# Fitting a nanobody to the helices of a mitochondrial protein

Picture an arginine on a helix, with a long, partly greasy stem and a positively charged tip. It was the most distinctive feature of our site on the target, human COX assembly mitochondrial protein homolog.

The target sequence: ALDPADQHLRHVEKDVLIPKIMREKAKERCSEQVQDFTKCCKNSGVLMVVKCRKENSALKECLTAYYNDPAFYEECKMEYLKEREEFRKTGIPTKKRLQKLPTSM

The starting binder, a nanobody: EVQLVESGGGVVQPGGSLRLSCAASGFISFVFGDYWYRQAAGIERELIARIDFGGNTYYVDSVKGRFTISRDNSENTMYLQMNSLRAEDTGLYYCAKNDLFLDDDDDELIWGQGTLVTVSS

Structure prediction before any mutation:
């Protein structure tokens, strides 16, 4: 039976859906570093592996800080639970990831 | 153009071990996550192991304790160590990577061609 007040997570929620939110949020939080790396890659072409090491390192440091932060994981989990609760109330999935939970297309 | 090349598959007896490798040929921009998928005959491809950028791992229950995903940043190579292999582990094993420039959709991964693992007595 469903327990809408329960914050218990199913395997797919914990192992697939929350990690997707983490990737999205980390890219947002590190958007400056993403932009710097992207611009460098576009300007450097195939030489980016040599020319963009500084930008690559800055992006790695930013992402690593968030991925290793338990508070960041908890934030992403709570965002998922908010999305799930909205879906349970309305029956309308507001995010693509929720559309895939019940069945595959 | 980037291609992922798996290696290390083969025929092994039950209880045996194999180590799969995944190497990229060509340019790689920025990898967010590394994945191993498995496809048995007549079944959709299933995620069996993941290691994210921060080093956090996931394993499907059927392989927990037997399989270990890892990567070697100095060689830009990902591995799947498979121990205590069973007949039901038989299938085509794919590595996959989530690149920074791909859409955030579930279906936007860079895929390898697959390496066959056969566990038979």
């Amino acid at each position: 039976a469903l327990d809408p007040a329960d914050q218990h997570l199913r395997h797919v929620e914990k192992d697939v859906l929350i990690p997707k939110i983490m990737r999205e949020k980390a890219k947002e939080r590190c958007s400056e570093q993403v932009q710097d790396f992207t611009k460098c890659c576009k300007n450097s072409g195939v030489l980016m592996v040599v020319k963009c090491r500084k930008e690559n390192s800055a992006l790695k440091e930013c992402l690593t800080a968030y991925y290793n932060d338990p508070a960041f994981y908890e934030e992403c989990k709570m965002e998922y639970l908010k999305e799930r609760e909205e879906f349970r109330k309305t029956g309308i999935p507001t995010k693509k990831r929720l559309q895939k939970l019940p069945t595959s297309m | 153009e980037v291609q992922l090349v798996e290696s290390g598959g083969g025929v092994v007896q039950p209880g045996g071990s194999l180590r799969l490798s995944c190497a990229a040929s060509g340019f790689i921009s920025f990898v967010f996550g590394d994945y191993w998928y498995r496809q048995a005959a007549g079944i959709e491809r299933e995620l069996i192991a993941r290691i994210d950028f921060g080093g956090n791992t996931y394993y499907v229950d059927s392989v927990k304790g037997r399989f270990t995903i890892s990567r070697d940043n100095s060689e830009n190579t990902m591995y799947l160590q498979m121990n205590s292999l069973r007949a039901e582990d038989t299938g085509l094993y794919y590595c996959a990577k989530n690149d920074l420039f791909l859409d955030d959709d579930d279906d936007e991964l860079i895929w390898g061609q697959g390496t066959l693992v056969t566990v038979s007595s």

Every structure and outcome here came from computer prediction, and none was measured. Residues are numbered sequentially along each chain, rather than by an antibody scheme. At each step, a script mutated the best design so far, which we will call the template.

## The binding loops

Step 1 combined F27L in the CDR1 loop with D107Q in CDR3, and was predicted to be harmful. It shrank a hydrophobic side chain and removed a charge. Neither the starting nanobody nor this variant could be placed reliably on the target, so contacts offered no explanation.

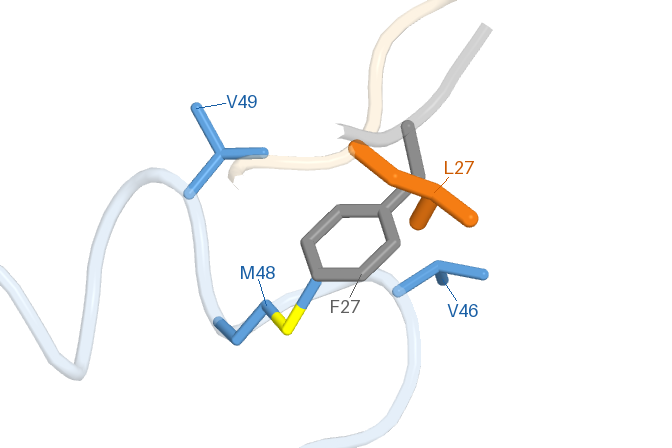
F27L is shown with target Val46, Met48 and Val49, the old side chain in gray, the new one in orange and target residues in blue. In every panel, a dashed line is a polar contact in that particular model; the text goes by what most predictions agree on, which may be fewer bonds.

Step 2 tried G54M in CDR2 with L100Y and D105Y in CDR3, and the prediction again came out harmful. The larger side chains brought no settled binding position to inspect, and the starting design remained the template.

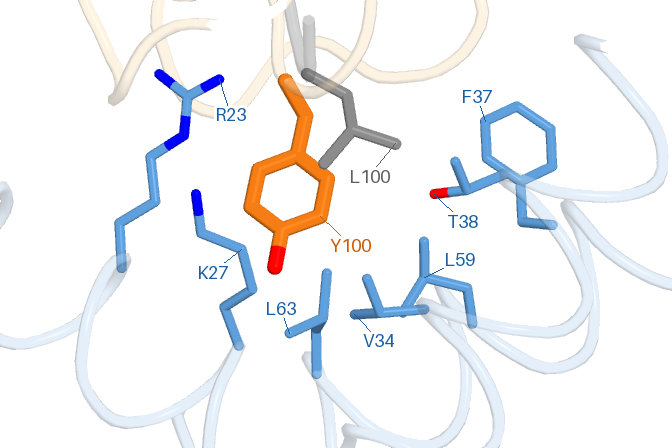
L100Y is shown with target Arg23, Lys27, Val34 and Phe37.

Step 3 made F30I and G33Y, both in CDR1, and was predicted to be enormously helpful. The nanobody now had a definite position. Its Ile30 lay against target Leu59 and Lys60. Its Tyr33 rested on target Pro19 and Tyr67, hydrogen bonding to the proline's backbone and to the tyrosine.

Notice that tyrosine offers a ring for packing and a hydroxyl for hydrogen bonding, where glycine has neither. That plausibly anchored the loop, although we cannot divide the credit between the mutations. Both entered the template.

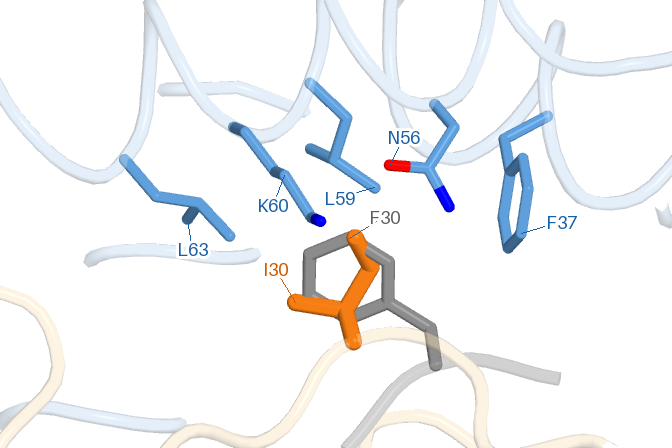
F30I is shown with target Leu59, Lys60 and Leu63.

## Around target Tyr67

In step 4, F32Y, R50V and G54K were predicted to be very harmful. Binder Phe32 had nestled among target Arg23, Lys27, Leu63 and Tyr67, binder Arg50 had hydrogen bonded to the backbone of target Asp15, and binder Gly54 had grazed target Tyr67 and Asn68. The variant had no dependable placement. A buried hydroxyl, a lost hydrogen bond or crowding by lysine could each have contributed.

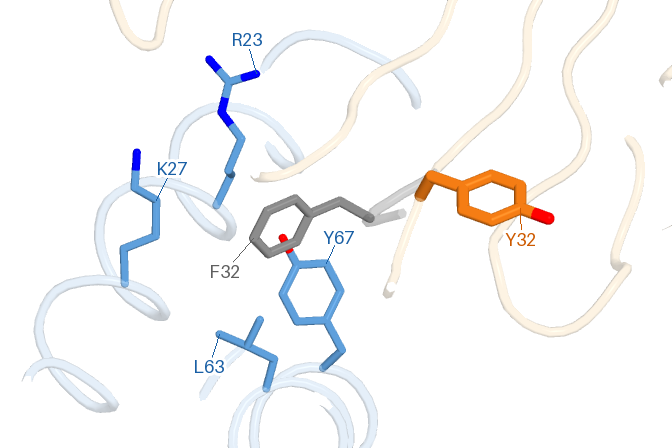
F32Y is shown with target Arg23, Lys27, Leu63 and Tyr67.

Step 5 put F53P and G54V into CDR2, with a strongly harmful predicted effect. Binder Phe53 had covered target Lys60, Leu63, Thr64 and Tyr67, and the complex now became uncertain. Proline and valine both restrict the backbone, so the loop may have lost its shape along with its ring.

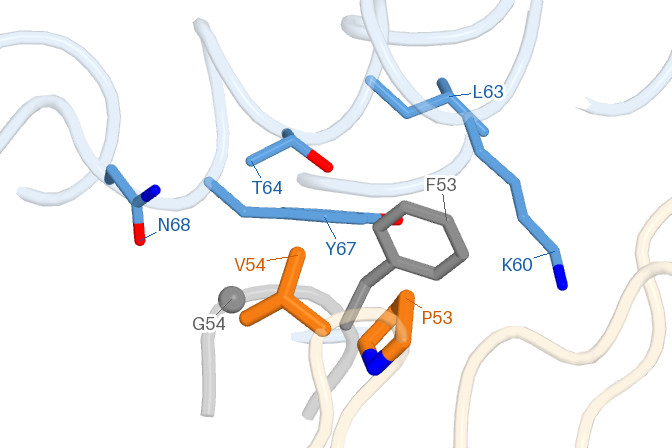
F53P and G54V are shown with target Leu63, Thr64, Tyr67 and Asn68.

For step 6, with F32M, F53Y and Y58N, the prediction was also very harmful. The binder's Phe32 and Phe53 had shared target Leu63 and Tyr67, while its Tyr58 had leaned on target Asp15 and hydrogen bonded to it. No reliable arrangement survived. Perhaps changing all these aromatic side chains together disturbed too much packing.

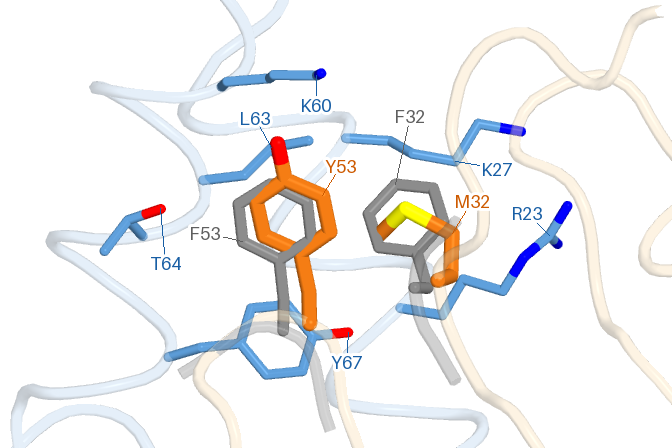
F53Y and F32M are shown with target Arg23, Lys60, Leu63 and Tyr67.

Step 7 brought F32L, Y33S, F101K and D106E, a set predicted to be severely harmful. The nanobody lost its defined position, including the packing of its residues 32 and 33 around target Tyr67. Binder Phe101 had touched target Phe37 and Thr38, and binder Asp106 had formed a salt bridge with target Lys96. Serine probably lacked the tyrosine's reach, and lysine may have suited the hydrophobic patch poorly, but neither was tested alone.

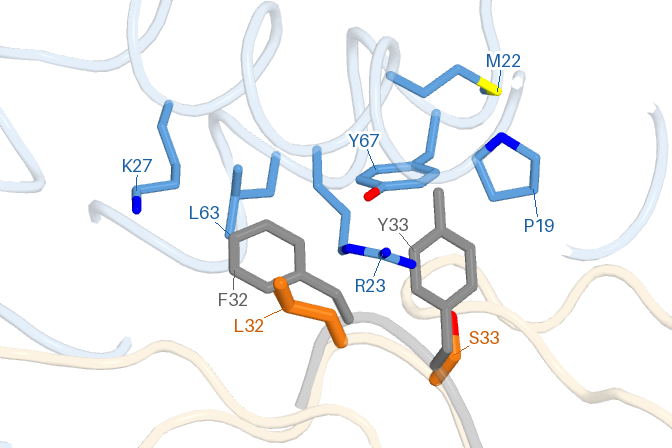
F32L and Y33S are shown with target Pro19, Arg23, Leu63 and Tyr67.

## Target Asp15, Phe37 and the lysines

Step 8, made up of I30H, R50D, Y58N and L100D, was predicted to be harmful. The nanobody shifted on the target. Its His30 kept the contacts with target Leu59 and Lys60, added Phe37 and Leu63, and hydrogen bonded to target Asn56. Binder Asn58 still hydrogen bonded to target Asp15.

Binder Asp50, however, traded the backbone bond to target Asp15 for a bond to target His11, and brought its negative charge close to that aspartate. Binder Asp100 lost the leucine's packing on target Lys27, Val34 and Phe37, along with a backbone bond to target Arg23. Repulsion and lost hydrophobic contact probably outweighed the gains.

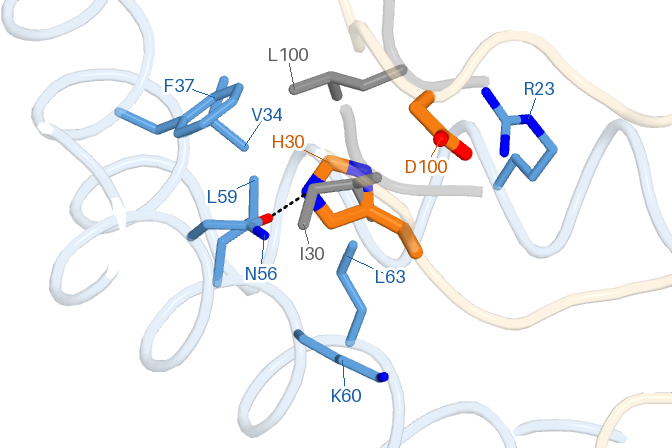
I30H and L100D are shown with target Arg23, Phe37, Asn56 and Leu59.

G54Q, F101T and D107Y followed in step 9 and were predicted to be highly harmful. Binder Asp107 had made salt bridges with target Lys20 and Lys100, which neutral tyrosine cannot do. The binder also gave up the ring that had met target Phe37 and gained bulk at position 54. With no trustworthy complex left, these possible causes could not be separated.

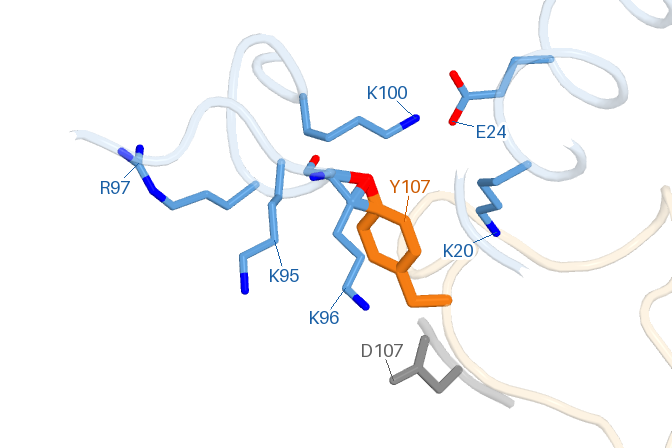
D107Y is shown with target Lys20, Lys96 and Lys100.

## Where CDR1 and CDR2 meet the target

Step 10 introduced Y33L, D52Q and G54F, and the computed effect was very harmful. All the original residues had bordered target Tyr67, and the variant found no clear place to sit. Leucine cannot make tyrosine's side-chain hydrogen bonds, and the larger residues at binder positions 52 and 54 may have crowded the target's ring.

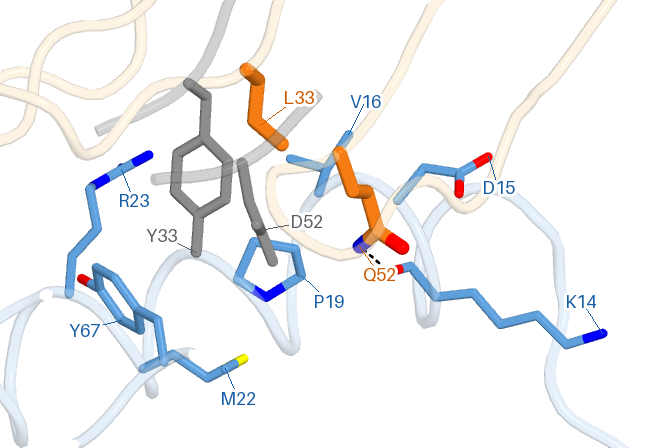
Y33L and D52Q are shown with target Asp15, Pro19 and Tyr67.

In step 11, D52F, N56G and L109P were likewise predicted to be very harmful. Binder Asp52 had rested against target Tyr67, binder Asn56 had brushed it, and binder Leu109 had made no lasting contact. The placement became unreliable, possibly through added bulk at 52 or altered loop shapes from the glycine and proline.

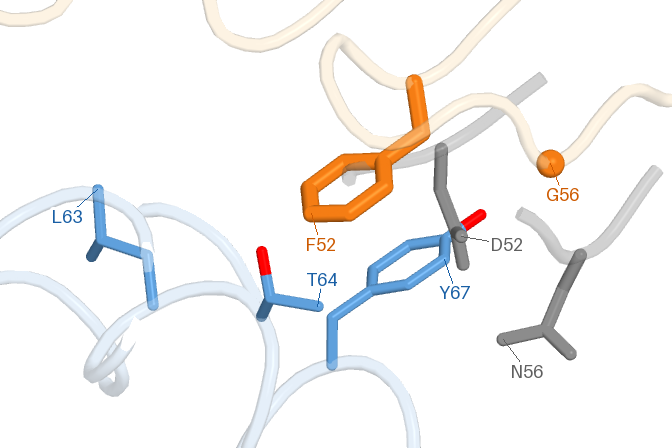
D52F and N56G are shown with target Leu63, Thr64 and Tyr67.

Step 12 combined F32I, F53I and Y58W, and was predicted to be helpful. Binder Ile32 kept target Arg23 and Tyr67 but let go of Lys27 and Leu63. Binder Ile53 kept target Leu63 and Tyr67 but released Lys60 and Thr64. Binder Trp58 held target Asp15 much as tyrosine had. In CDR3, Phe101 took over the contact with target Val34 from its neighbour Leu100.

So the isoleucines touched less, yet the design improved, which the contacts alone did not explain. Compact hydrophobic side chains may have fitted more easily around target Tyr67. This variant became the template.

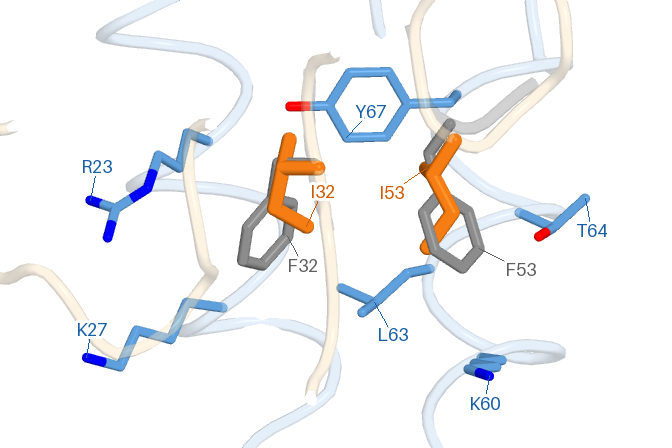
F53I and F32I are shown with target Arg23, Leu63 and Tyr67.

## Target Arg23 and its neighbours

Step 13 tried I32L, D52N, W58Y and N98D, which were predicted to be harmless, with no real gain. Binder Leu32 added a contact with target Leu63, while binder Asn52 and Tyr58 preserved their predecessors' contacts. In CDR3, Asp98 turned a hydrogen bond with target Arg23 into a salt bridge. Attractive as that looked, the template stayed as it was.

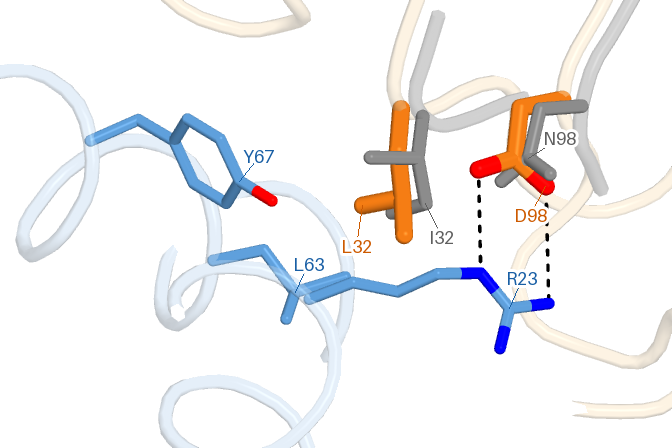
I32L and N98D are shown with target Arg23, Leu63 and Tyr67.

The prediction for step 14, with N56W, D99E, D103N and D107Q, was harmful. Binder Trp56 and Glu99 retained the backbone-mediated bonds to target Tyr67 and Arg23, respectively, and binder Asn103 only skimmed the surface. Binder Gln107 touched target Val16 in place of the salt bridge to target Lys20. Elsewhere, the binder's Tyr33, Arg50 and Trp58 lost hydrogen bonds. Those losses may have cost more than new salt bridges to target Asp15 and Lys60 returned.

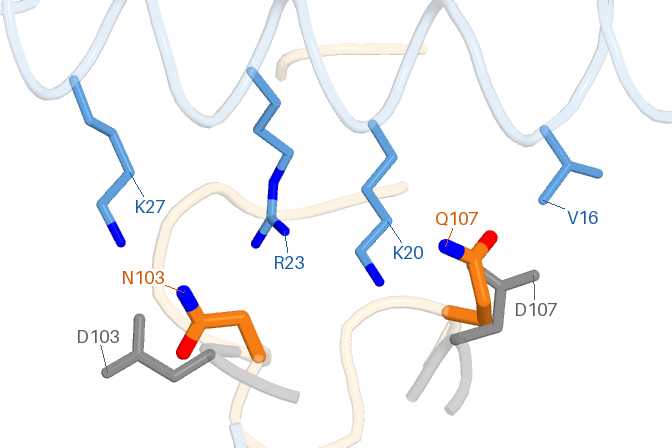
D107Q and D103N are shown with target Val16, Lys20, Arg23 and Lys27.

Step 15 made just I32L and W58Y, and was predicted to be harmless, leaving the template unchanged. Binder Leu32 met target Arg23 and Tyr67 as isoleucine had, and binder Tyr58 kept the hydrogen bond to target Asp15. Think back to step 7, which also contained Leu32: its acceptance here suggested that the trouble there lay with its companions.

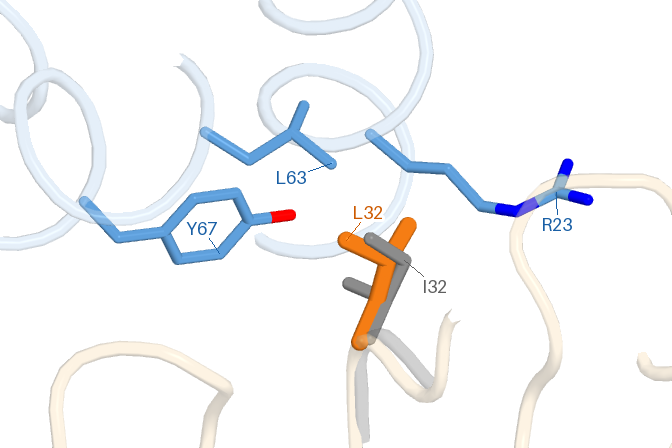
I32L is shown with target Arg23, Leu63 and Tyr67.

## Along the helix bearing target Leu63

Step 16 joined I28T, I53F, G54M and D103T, with a very harmful predicted result. No dependable complex emerged. Binder positions 28 and 103 had lacked stable contacts, and Ile53, which lay on target Leu63 and Tyr67, reverted to a residue an earlier template had accommodated. Suspicion therefore fell on replacing binder Gly54, close to target Thr64, Tyr67 and Asn68, though that remained an inference.

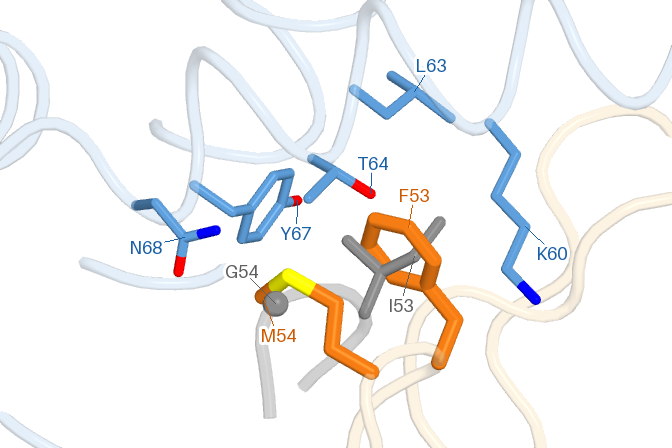
I53F and G54M are shown with target Leu63, Thr64, Tyr67 and Asn68.

S29W and I53R, in step 17, were predicted to be harmful. Binder Ser29 had only brushed the target, whereas Trp29 reached target Phe37, Cys41 and Met48. Binder Arg53 kept the isoleucine's partners, added target Lys60 and hydrogen bonded to target Thr64. The richer contacts did not explain the result. One possibility was the cost of putting a positive charge on a hydrophobic patch beside a lysine.

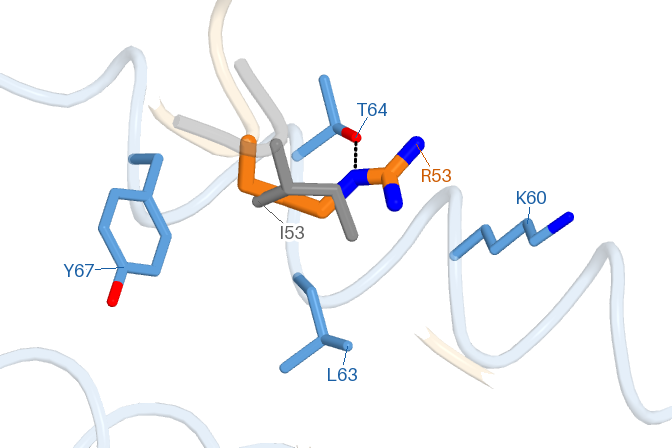
I53R is shown with target Lys60, Leu63, Thr64 and Tyr67.

Step 18 combined S29D, I32L, W58Y and N98D, and was predicted to be slightly helpful. Binder Asp29 settled against target Phe37, binder Leu32 reached target Leu63, and binder Asp98 formed the salt bridge with target Arg23. Binder Tyr58 touched target Asp15 without a hydrogen bond, while binder Leu100 gained a backbone bond to target Lys27.

Since I32L and W58Y had been neutral in step 15, the small gain plausibly came from adding S29D and N98D, whose negative charges may have suited a lysine-rich site. The whole set was carried forward.

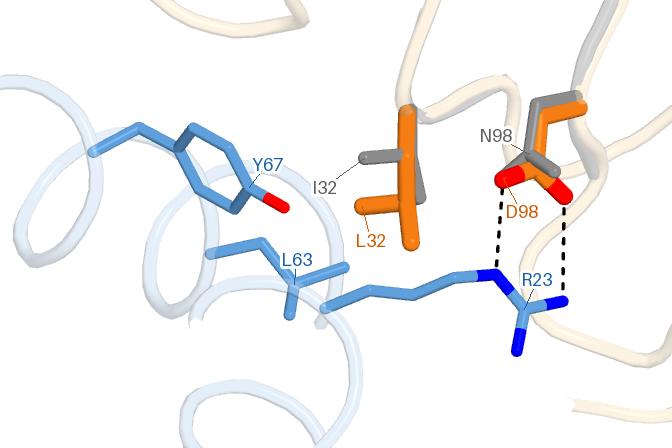
I32L and N98D are shown beside target Arg23, Leu63 and Tyr67.

In step 19, L32W, G54F and D105Q were predicted to be strongly harmful. Binder Asp105 had sat near the like charge of target Glu24, but any relief from neutralizing it was hidden, because the nanobody could no longer be placed reliably. Large rings replacing binder Leu32 and Gly54 may have overfilled the space around target Tyr67.

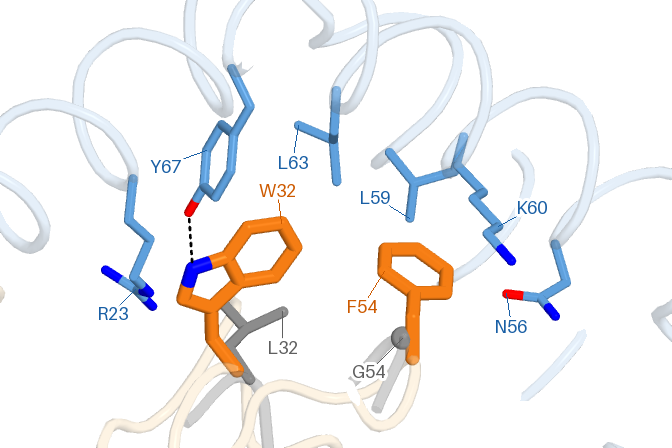
L32W and G54F are shown with target Arg23, Leu63 and Tyr67, with the old binder laid onto the new pose.

## The whole interface

The best design came from step 18. It differed from the start by S29D, F30I, F32L, G33Y, F53I and N98D, position 58 having returned to tyrosine. It was predicted to be far better than the start, although confidence in its interface was only moderate.

Its sequence: EVQLVESGGGVVQPGGSLRLSCAASGFIDIVLYDYWYRQAAGIERELIARIDIGGNTYYVDSVKGRFTISRDNSENTMYLQMNSLRAEDTGLYYCAKDDLFLDDDDDELIWGQGTLVTVSS

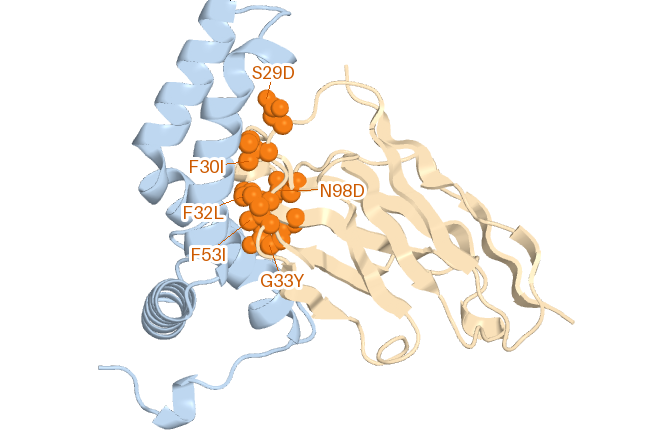
The final complex is shown with the target in pale blue, the binder in pale orange and the side chains that differ from the start as orange spheres.

So what did this target want? The predictions favored a binder with Ile30 against target Leu59 and Lys60, and Tyr33 bridging target Pro19 and Tyr67, the pair behind the largest gain. Around target Leu63 and Tyr67, they favored medium-sized hydrophobic side chains: leucine or isoleucine at binder position 32, and isoleucine at 53. Target Asp15 was met by binder Arg50 and either tyrosine or tryptophan at 58.

In CDR3, the favored design laid hydrophobic Leu100 and Phe101 across target Lys27, Leu59, Val34 and Phe37. It surrounded target Arg23 with backbone hydrogen bonds and with salt bridges from binder Asp98 and Asp104, while binder Asp106 and Asp107 paired with target lysines.

The warnings were less certain, because mutations always arrived in groups. Every set that replaced binder Gly54, Tyr33, Phe101 or Asp107 was predicted to be harmful, as were those that put an acid at 50 or 100, arginine at 53 or tryptophan at 32. Overall, the predictions favored a compact fit around target Tyr67 and acidic partners for the target's positive charges over simply touching more surface.